# Substitutions in a nanobody against a DUF5615 domain-containing protein

The target, a DUF5615 domain-containing protein from a Chloroflexota bacterium: MSQPKIRFYLDENMDPKISEQLRRRGLDALSARDVGLLNVADGVQLRFAAAHGRVLCSKDSDFADPANWVVKHDGIAYFPDRSVSIGYAINALLELYRKETAENLKNSLRYL

The starting nanobody: EVQLVESGGGLVQAGGSLRLSCVASGIKSLSESLAWYRQPPGNERDWVATITPAGSYSADSVKGRFTVSRDNAKNTLYLQMNSLEPEDTATYYCWDIDRDIWGQGTLVTVSS

In silico complex, binder last:
């Protein structure tokens, strides 16, 4: 019985080329820019990711504080260094995908 | 108490059109971030379209065929569905993302 694979949702502060490159590698990735959720509250981003069964990928430190988790979610992948390269972010998310299960990420935070 | 009620679903032949409505009650106005989702029989909910002050966006599978709009005076969200295909068969839900309120759904069945 196969385990559900991690699906990604990139916050508007993540370069959309990251989601494009993940998709080119066969991963299921979507960005806030793809769905038109620009300049919306952080709560909207987390709700959308959770409703879509996706790990929220963000550089926004507000997501690193559980007091801001307005809903139960499918995981948060947080990049504390806002200056990380696109290549670093892609490799970090690929490593997360390979090493973690979707179940293990539920309601969890990972520093990348 | 706040409720969202979808209507306009039904049985339609492939190639046909339907317009779905989502009416809010118990609040003065719908929020700024609104969406349509659908749940095909036996499958998970999937994103269809989003509307915010920045504009409207649709999933690739419905782009060019479905148009989301809103009428603030009537406190109503719409989904115009044209060129319907059997694969569009699903229960359609409206979602007020800011308030995290879902409607009860309206069934759309597209026959060949």
């Amino acid at each position: 019985m196969s385990q559900p694979k991690i699906r990604f949702y990139l916050d508007e502060n993540m370069d959309p080329k990251i989601s494009e490159q993940l998709r080119r590698r066969g991963l299921d990735a979507l960005s806030a820019r793809d769905v038109g959720l620009l300049n919306v509250a952080d709560g909207v981003q987390l709700r959308f990711a959770a409703a879509h069964g996706r790990v929220l990928c963000s550089k926004d430190s507000d997501f690193a504080d559980p007091a801001n988790w307005v809903v139960k979610h499918d995981g948060i992948a947080y990049f504390p260094d806002r200056s990380v390269s696109i290549g670093y972010a892609i490799n970090a998310l690929l490593e997360l995908y390979r090493k973690e299960t979707a179940e293990n990420l539920k309601n969890s935070l990972r520093y990348l | 108490e706040v409720q969202l009620v979808e209507s306009g679903g039904g049985l339609v032949q492939a190639g046909g059109s339907l317009r779905l409505s989502c009416v809010a009650s118990g609040i003065k106005s719908l929020s700024e971030s609104l969406a349509w989702y659908r749940q095909p029989p036996g499958n998970e909910r999937d994103w269809v379209a989003t509307i915010t002050p920045a504009g409207s966006y649709s999933a690739d599978s419905v782009k060019g065929r479905f148009t989301v709009s809103r009428d603030n005076a009537k406190n109503t969200l719409y989904l115009q569905m044209n060129s319907l295909e059997p694969e569009d068969t699903a229960t359609y839900y409206c979602w007020d993302i800011d308030r995290d309120i879902w409607g009860q759904g309206t069934l759309v069945t597209v026959s060949s």

Residues are numbered sequentially along each chain, not by an antibody scheme. All structures and outcomes here come from computation, not laboratory measurement.

The target site is largely hydrophobic. Val44, Arg47, Phe48, Ala51 and His52 form a helical face, next to Val35 and the loop residues Gly36 and Leu37. The binder's CDR3 meets the helix, its CDR2 meets the loop, and its framework adds aromatic side chains. Each step modifies the running best, initially the starting nanobody.

## Step 1: Ile97Asp + Asp98Glu

Predicted affinity drops sharply with Ile97Asp + Asp98Glu. In the starting CDR3, Ile97 rests against the target's Val44, and Asp98 makes a backbone hydrogen bond to the target's Arg47. The variant cannot be placed reliably on the target. A carboxylate beside valine is plausibly costly, but either substitution could be responsible.

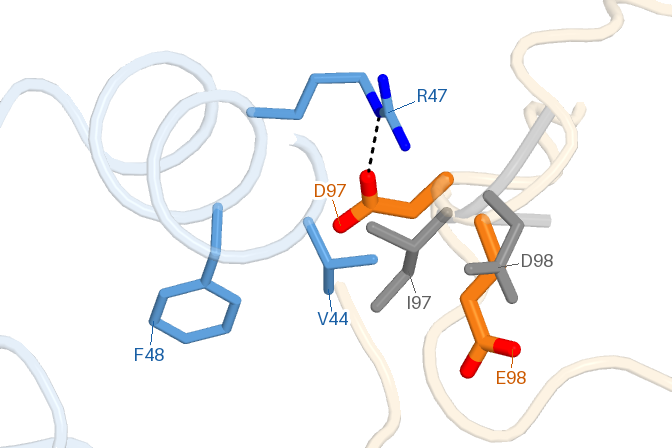
Ile97Asp + Asp98Glu, with old side chains in gray, new ones in orange, and target Val44, Arg47 and Phe48 in blue. Dashes in these pictures mark polar contacts in a single prediction; the description keeps to bonds found in a majority of the models.

## Step 2: Asp98Phe

Asp98Phe is expected to weaken the complex greatly. No dependable binding arrangement emerges. A backbone hydrogen bond like the one to the target's Arg47 needs no particular side chain, so the bulky ring may instead disturb the shape of CDR3.

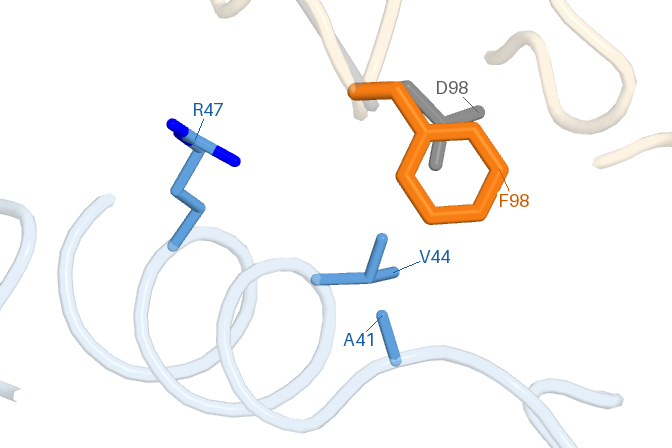
Asp98Phe, overlaid on the earlier pose, with target Ala41, Val44 and Arg47.

## Step 3: Trp95Phe + Ile97Gln

Modelled binding after Trp95Phe + Ile97Gln is far weaker. In CDR3, Trp95 originally spans the target's Arg47, Phe48 and Ala51, while Ile97 covers its Val44. The variant's placement is uncertain. A smaller ring and a polar amide may together leave too little hydrophobic cover for the helix.

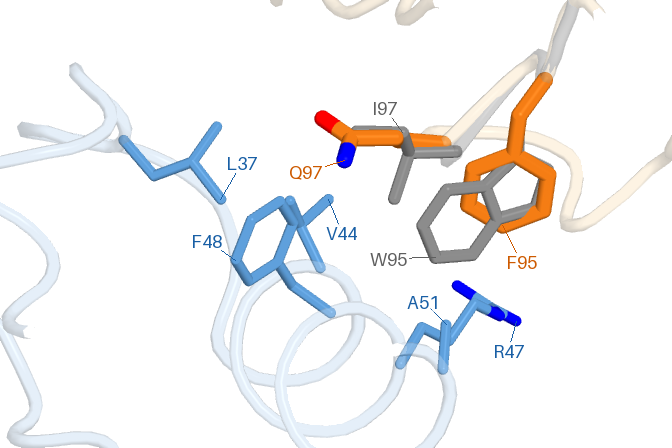
Trp95Phe + Ile97Gln, overlaid on the earlier pose, with target Leu37, Val44, Arg47, Phe48 and Ala51.

## Step 4: Thr50Lys + Asp100Glu

The Thr50Lys + Asp100Glu variant loses much of its predicted affinity. Thr50 in CDR2 originally touches the target's Leu37, and Asp100 in CDR3 forms a salt bridge with its Arg47. No convincing complex forms afterward. Lysine may bring charge into a nonpolar spot, or the longer glutamate may misalign the salt bridge.

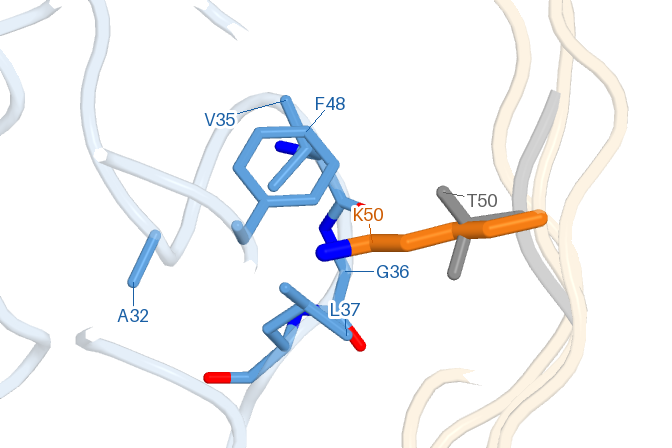
Thr50Lys, overlaid on the earlier pose, with target Ala32, Val35, Gly36, Leu37 and Phe48.

## Step 5: Ser33Phe + Ile97Val

Against the running best, Ser33Phe + Ile97Val is predicted to lose on binding. In CDR1, Ser33 contacts the target's Val44, whereas Phe33 reaches its Leu37 and Val40. The shorter Val97 only grazes the target's Val44 and Arg47, and the binder's Thr50 loses Leu37.

The framework gains contact between Tyr37 and the target's His52, and a salt bridge from Asp46 to the target's Arg7. These gains apparently fail to offset the poorer cover of Val44.

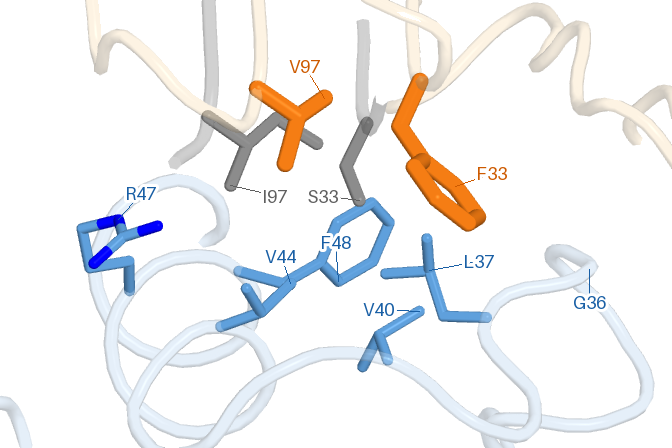
Ser33Phe + Ile97Val with target Gly36, Leu37, Val40, Val44, Arg47 and Phe48.

## Step 6: Trp95Leu

In the Trp95Leu variant, the computed interaction with the target is greatly weakened. The binder has no well-defined position, and here the loss traces to residue 95 alone. Leucine is hydrophobic but probably cannot span the target's Arg47, Phe48 and Ala51 as the broad indole does.

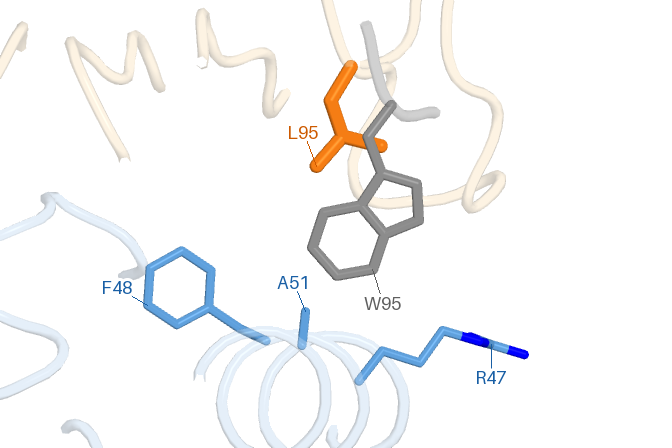
Trp95Leu with target Arg47, Phe48 and Ala51.

## Step 7: Ile97Phe + Asp98Ala

Predicted affinity falls steeply with Ile97Phe + Asp98Ala. The model is too uncertain to show what becomes of the contacts with the target's Val44 and Arg47. Phenylalanine may fit poorly where branched isoleucine sits, though its effect cannot be separated from alanine's.

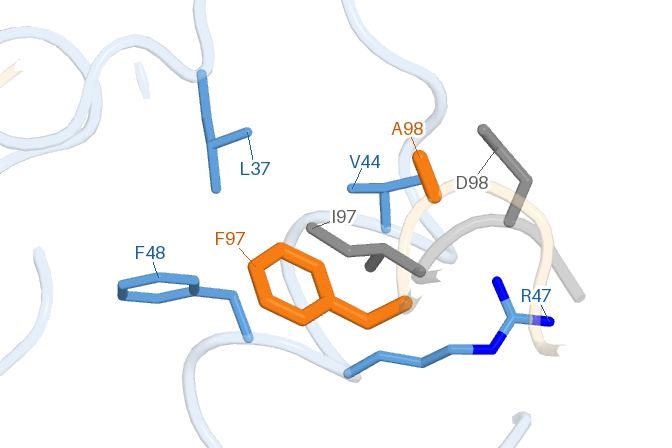
Ile97Phe + Asp98Ala with target Leu37, Val44, Arg47 and Phe48.

## Step 8: Ser33Pro + Ile97Phe

Ser33Pro + Ile97Phe is expected to weaken the complex severely. Both original residues meet the target's Val44, and the variant finds no reliable fit. Proline restricts the backbone and removes an amide hydrogen, while phenylalanine adds bulk. Either could upset this patch.

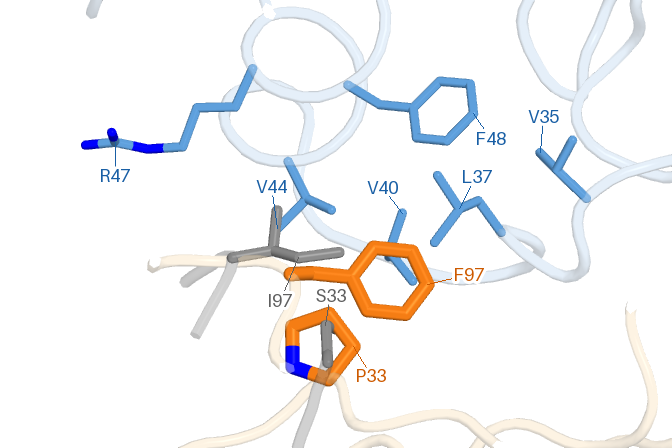
Ser33Pro + Ile97Phe with target Val35, Leu37, Val40, Val44, Arg47 and Phe48.

## Step 9: Tyr57Trp

Modelled binding after Tyr57Trp is about the same. Either ring at this CDR2 position lies against the target's Val35 and Gly36. The binder's Thr50 trades contact with the target's Leu37 for a hydrogen bond to the Val35 backbone. The larger ring seems to add nothing overall, and the starting design remains the running best.

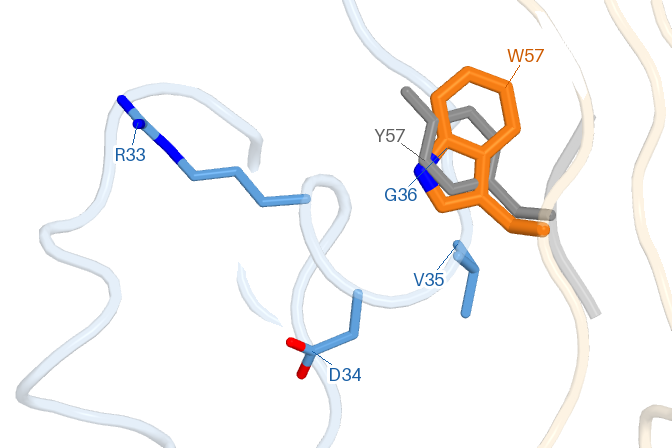
Tyr57Trp with target Arg33, Asp34, Val35 and Gly36.

## Step 10: Ser33Asp + Asp98Asn

The Ser33Asp + Asp98Asn variant suffers a large loss of predicted affinity. The old residues contact the target's Val44 and Arg47, respectively, but the new ones cannot be located with confidence. Charge beside Val44 is one possible cause, which this pair does not isolate.

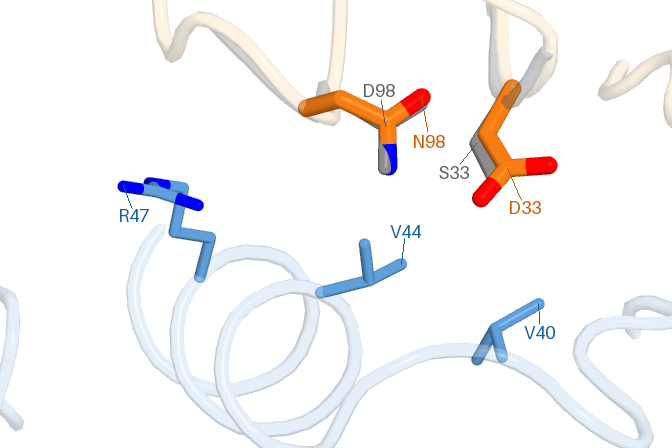
Ser33Asp + Asp98Asn, overlaid on the earlier pose, with target Val40, Val44 and Arg47.

## Step 11: Tyr57Leu

Against the running best, Tyr57Leu is predicted to win on binding. Leucine keeps the contacts with the target's Val35 and Gly36. The binder's Thr50 gains a hydrogen bond to the Val35 backbone, this time without giving up Leu37.

The framework also adjusts. Tyr37 leaves the target's Phe48 to touch and hydrogen-bond its His52, while the binder's Asp46 loses its bond to His52 and Trp102 loses the target's Ala51. A smaller residue at 57 may let the binder settle more favorably. Tyr57Leu is carried forward.

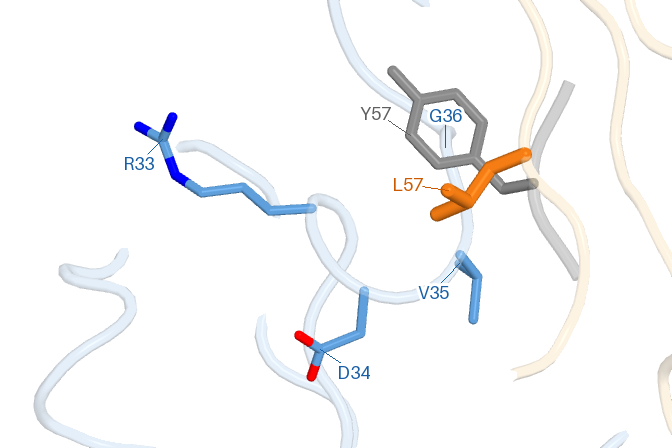
Tyr57Leu with target Arg33, Asp34, Val35 and Gly36.

## Step 12: Asp98Arg + Asp100Gly

In the Asp98Arg + Asp100Gly variant, the computed interaction is much weaker. Both aspartates originally engage the target's Arg47, and no trustworthy arrangement remains. Removing the salt bridge while adding a positive charge near that arginine is probably unfavorable.

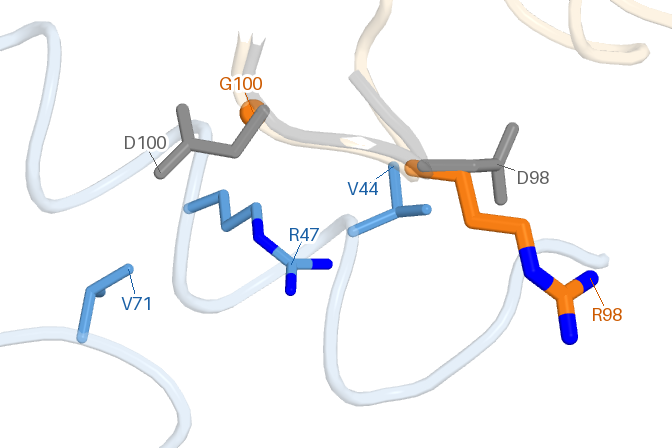
Asp98Arg + Asp100Gly, overlaid on the earlier pose, with target Val44, Arg47 and Val71.

## Step 13: Lys28Ser

Predicted affinity goes down with Lys28Ser. Neither residue at this CDR1 position touches the target consistently, so the contacts do not explain the loss.

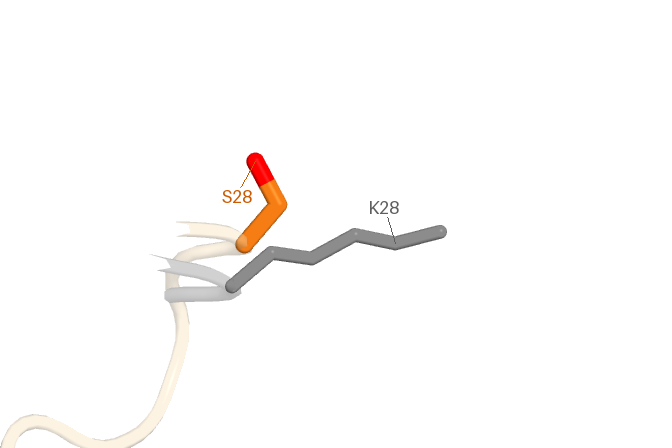
Lys28Ser, with no target residue close enough to draw.

## Step 14: Ala54Val

Ala54Val is expected to weaken the complex greatly. Ala54 in CDR2 only brushes the target's Leu38, yet with valine the binder's placement becomes unreliable. The branched side chain may crowd or reshape the loop, but so light a contact offers little evidence.

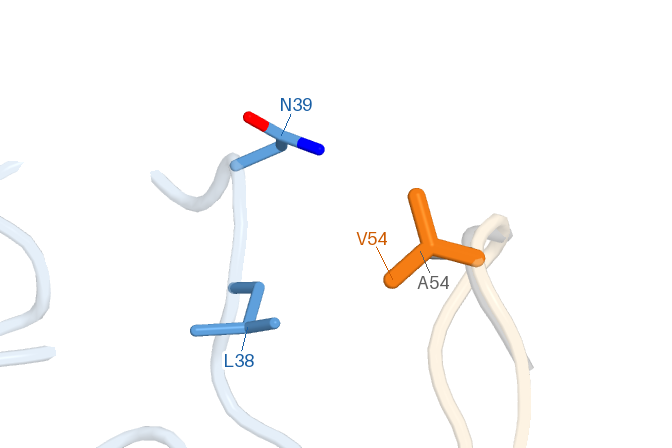
Ala54Val, overlaid on the earlier pose, with target Leu38 and Asn39.

## Step 15: Asp98Asn

Modelled binding after Asp98Asn is far weaker. The complex is too poorly defined to tell whether the backbone hydrogen bond to the target's Arg47 survives. Asparagine has nearly aspartate's shape without its charge, and the original backbone contact does not explain such a large effect. The Tyr57Leu design remains the running best.

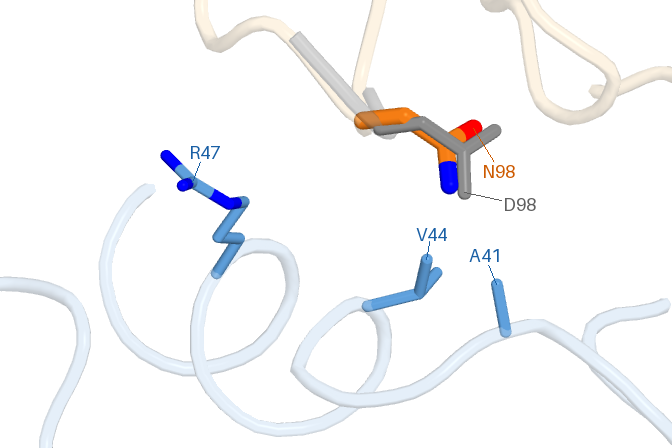
Asp98Asn with target Ala41, Val44 and Arg47.

## Step 16: Asp98Ser + Asp100Trp

The Asp98Ser + Asp100Trp variant loses a great deal of predicted affinity. Ser98 makes no lasting contact, and Trp100 lies against the target's Arg47 and Phe48 but cannot form the salt bridge. The binder shifts: its Ser33 leaves the target's Val44, and its Tyr37 abandons His52 to hydrogen-bond the Val35 backbone. Aromatic packing seems a poor replacement for the polar links to Arg47.

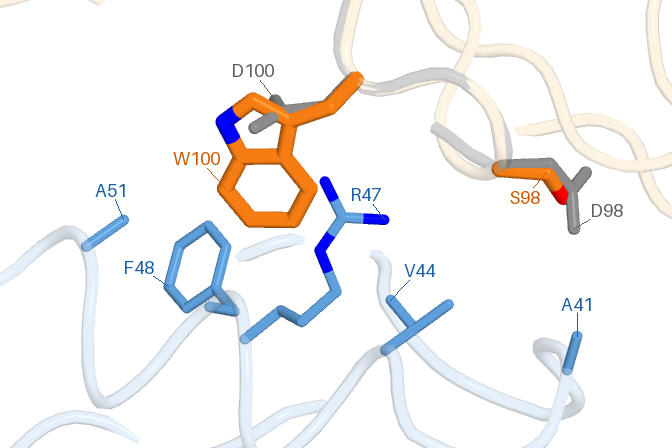
Asp98Ser + Asp100Trp, with the old binder overlaid on the new pose, beside target Ala41, Val44, Arg47, Phe48 and Ala51.

## Step 17: Ser33Leu + Thr50Met

Against the running best, Ser33Leu + Thr50Met is predicted to lose heavily on binding. Beforehand, Ser33 meets the target's Val44, while Thr50 touches its Leu37 and hydrogen-bonds its Val35 backbone. The variant has no clear binding geometry, perhaps because both side chains grow and both hydroxyls disappear.

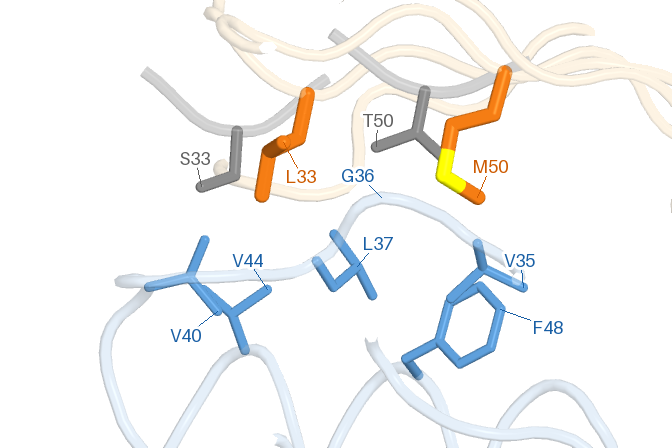
Ser33Leu + Thr50Met with target Val35, Gly36, Leu37, Val40, Val44 and Phe48.

## Step 18: Leu57Val + Asp98Asn

In the Leu57Val + Asp98Asn variant, the computed interaction is strengthened. Val57 still rests on the target's Val35 and Gly36, and Asn98 retains the backbone hydrogen bond to its Arg47. Both substitutions are carried forward.

Asp98Asn is strongly unfavorable alongside Leu57 in step 15, yet is accommodated alongside Val57, so a negative charge at 98 is not essential. The unchanged contacts do not explain this dependence on context.

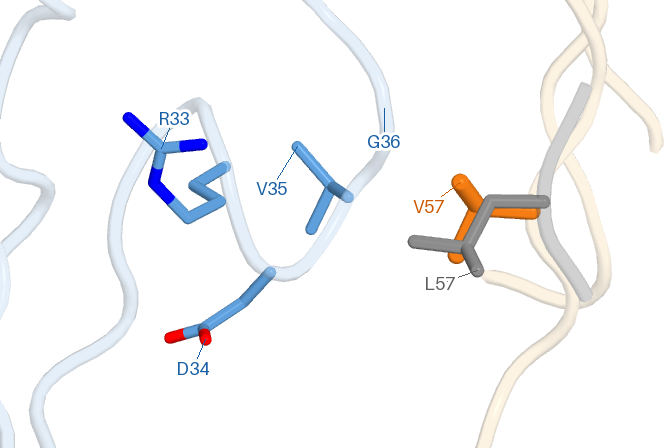
Leu57Val with target Arg33, Asp34, Val35 and Gly36.

## Step 19: Ser31Gly + Pro53Gly

Predicted affinity goes up with Ser31Gly + Pro53Gly. Neither position 31 in CDR1 nor 53 in CDR2 touches the target consistently, before or after, but the binder's Ile97 gains a backbone hydrogen bond to the target's Arg47. Glycine's backbone freedom may help the loops settle, though neither substitution can be credited alone. Both are kept.

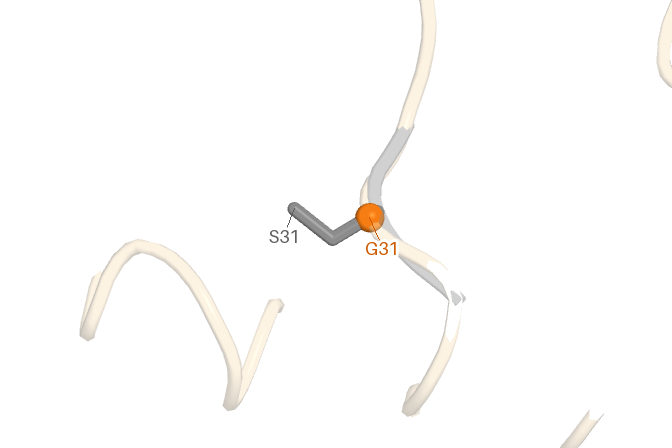
Ser31Gly, with no target residue near enough to show.

## The resulting design

The overall best carries Ser31Gly + Pro53Gly + Tyr57Val + Asp98Asn. It is predicted to bind far better than the starting nanobody, and its interface is modelled with confidence.

Its sequence: EVQLVESGGGLVQAGGSLRLSCVASGIKSLGESLAWYRQPPGNERDWVATITGAGSVSADSVKGRFTVSRDNAKNTLYLQMNSLEPEDTATYYCWDINRDIWGQGTLVTVSS

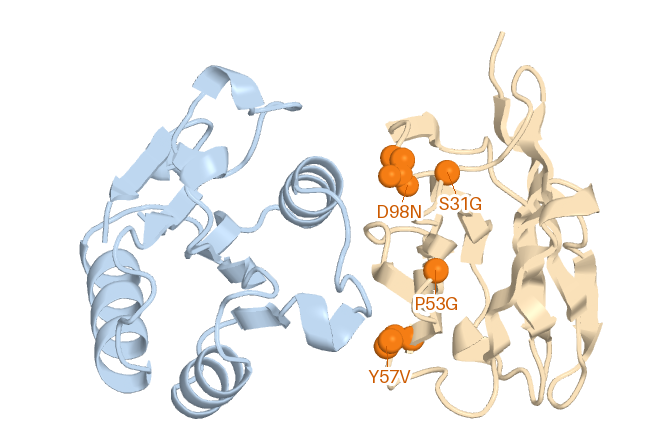
The whole final complex, with the target in pale blue, the binder in pale orange, and side chains that differ from the start as orange spheres.

## What this target wants from a binder

The predictions favor hydrophobic cover for the target's helix. The binder's Trp95 spans Arg47, Phe48 and Ala51, while its branched Ile97 and small Ser33 meet Val44. In the framework, Trp47 covers the target's Val35, Phe48 and His52, and Tyr37 hydrogen-bonds His52, although neither framework residue is varied here.

At the target's Arg47, they favor a salt bridge from Asp100 and backbone hydrogen bonds from binder positions 97 and 98. Position 98 takes aspartate or, alongside Val57, asparagine. Along the target's Val35 to Leu37, they favor a compact aliphatic residue at binder position 57 and a threonine at 50 that both packs and hydrogen-bonds. Glycines at binder positions 31 and 53 are favored as a pair.

The predictions argue against shrinking the binder's Trp95, enlarging Ala54, or replacing Lys28 with serine. Variants that add bulk or charge at 33 or 50, or replace Ile97 or Asp100, also fare poorly, though that evidence comes entirely from paired substitutions.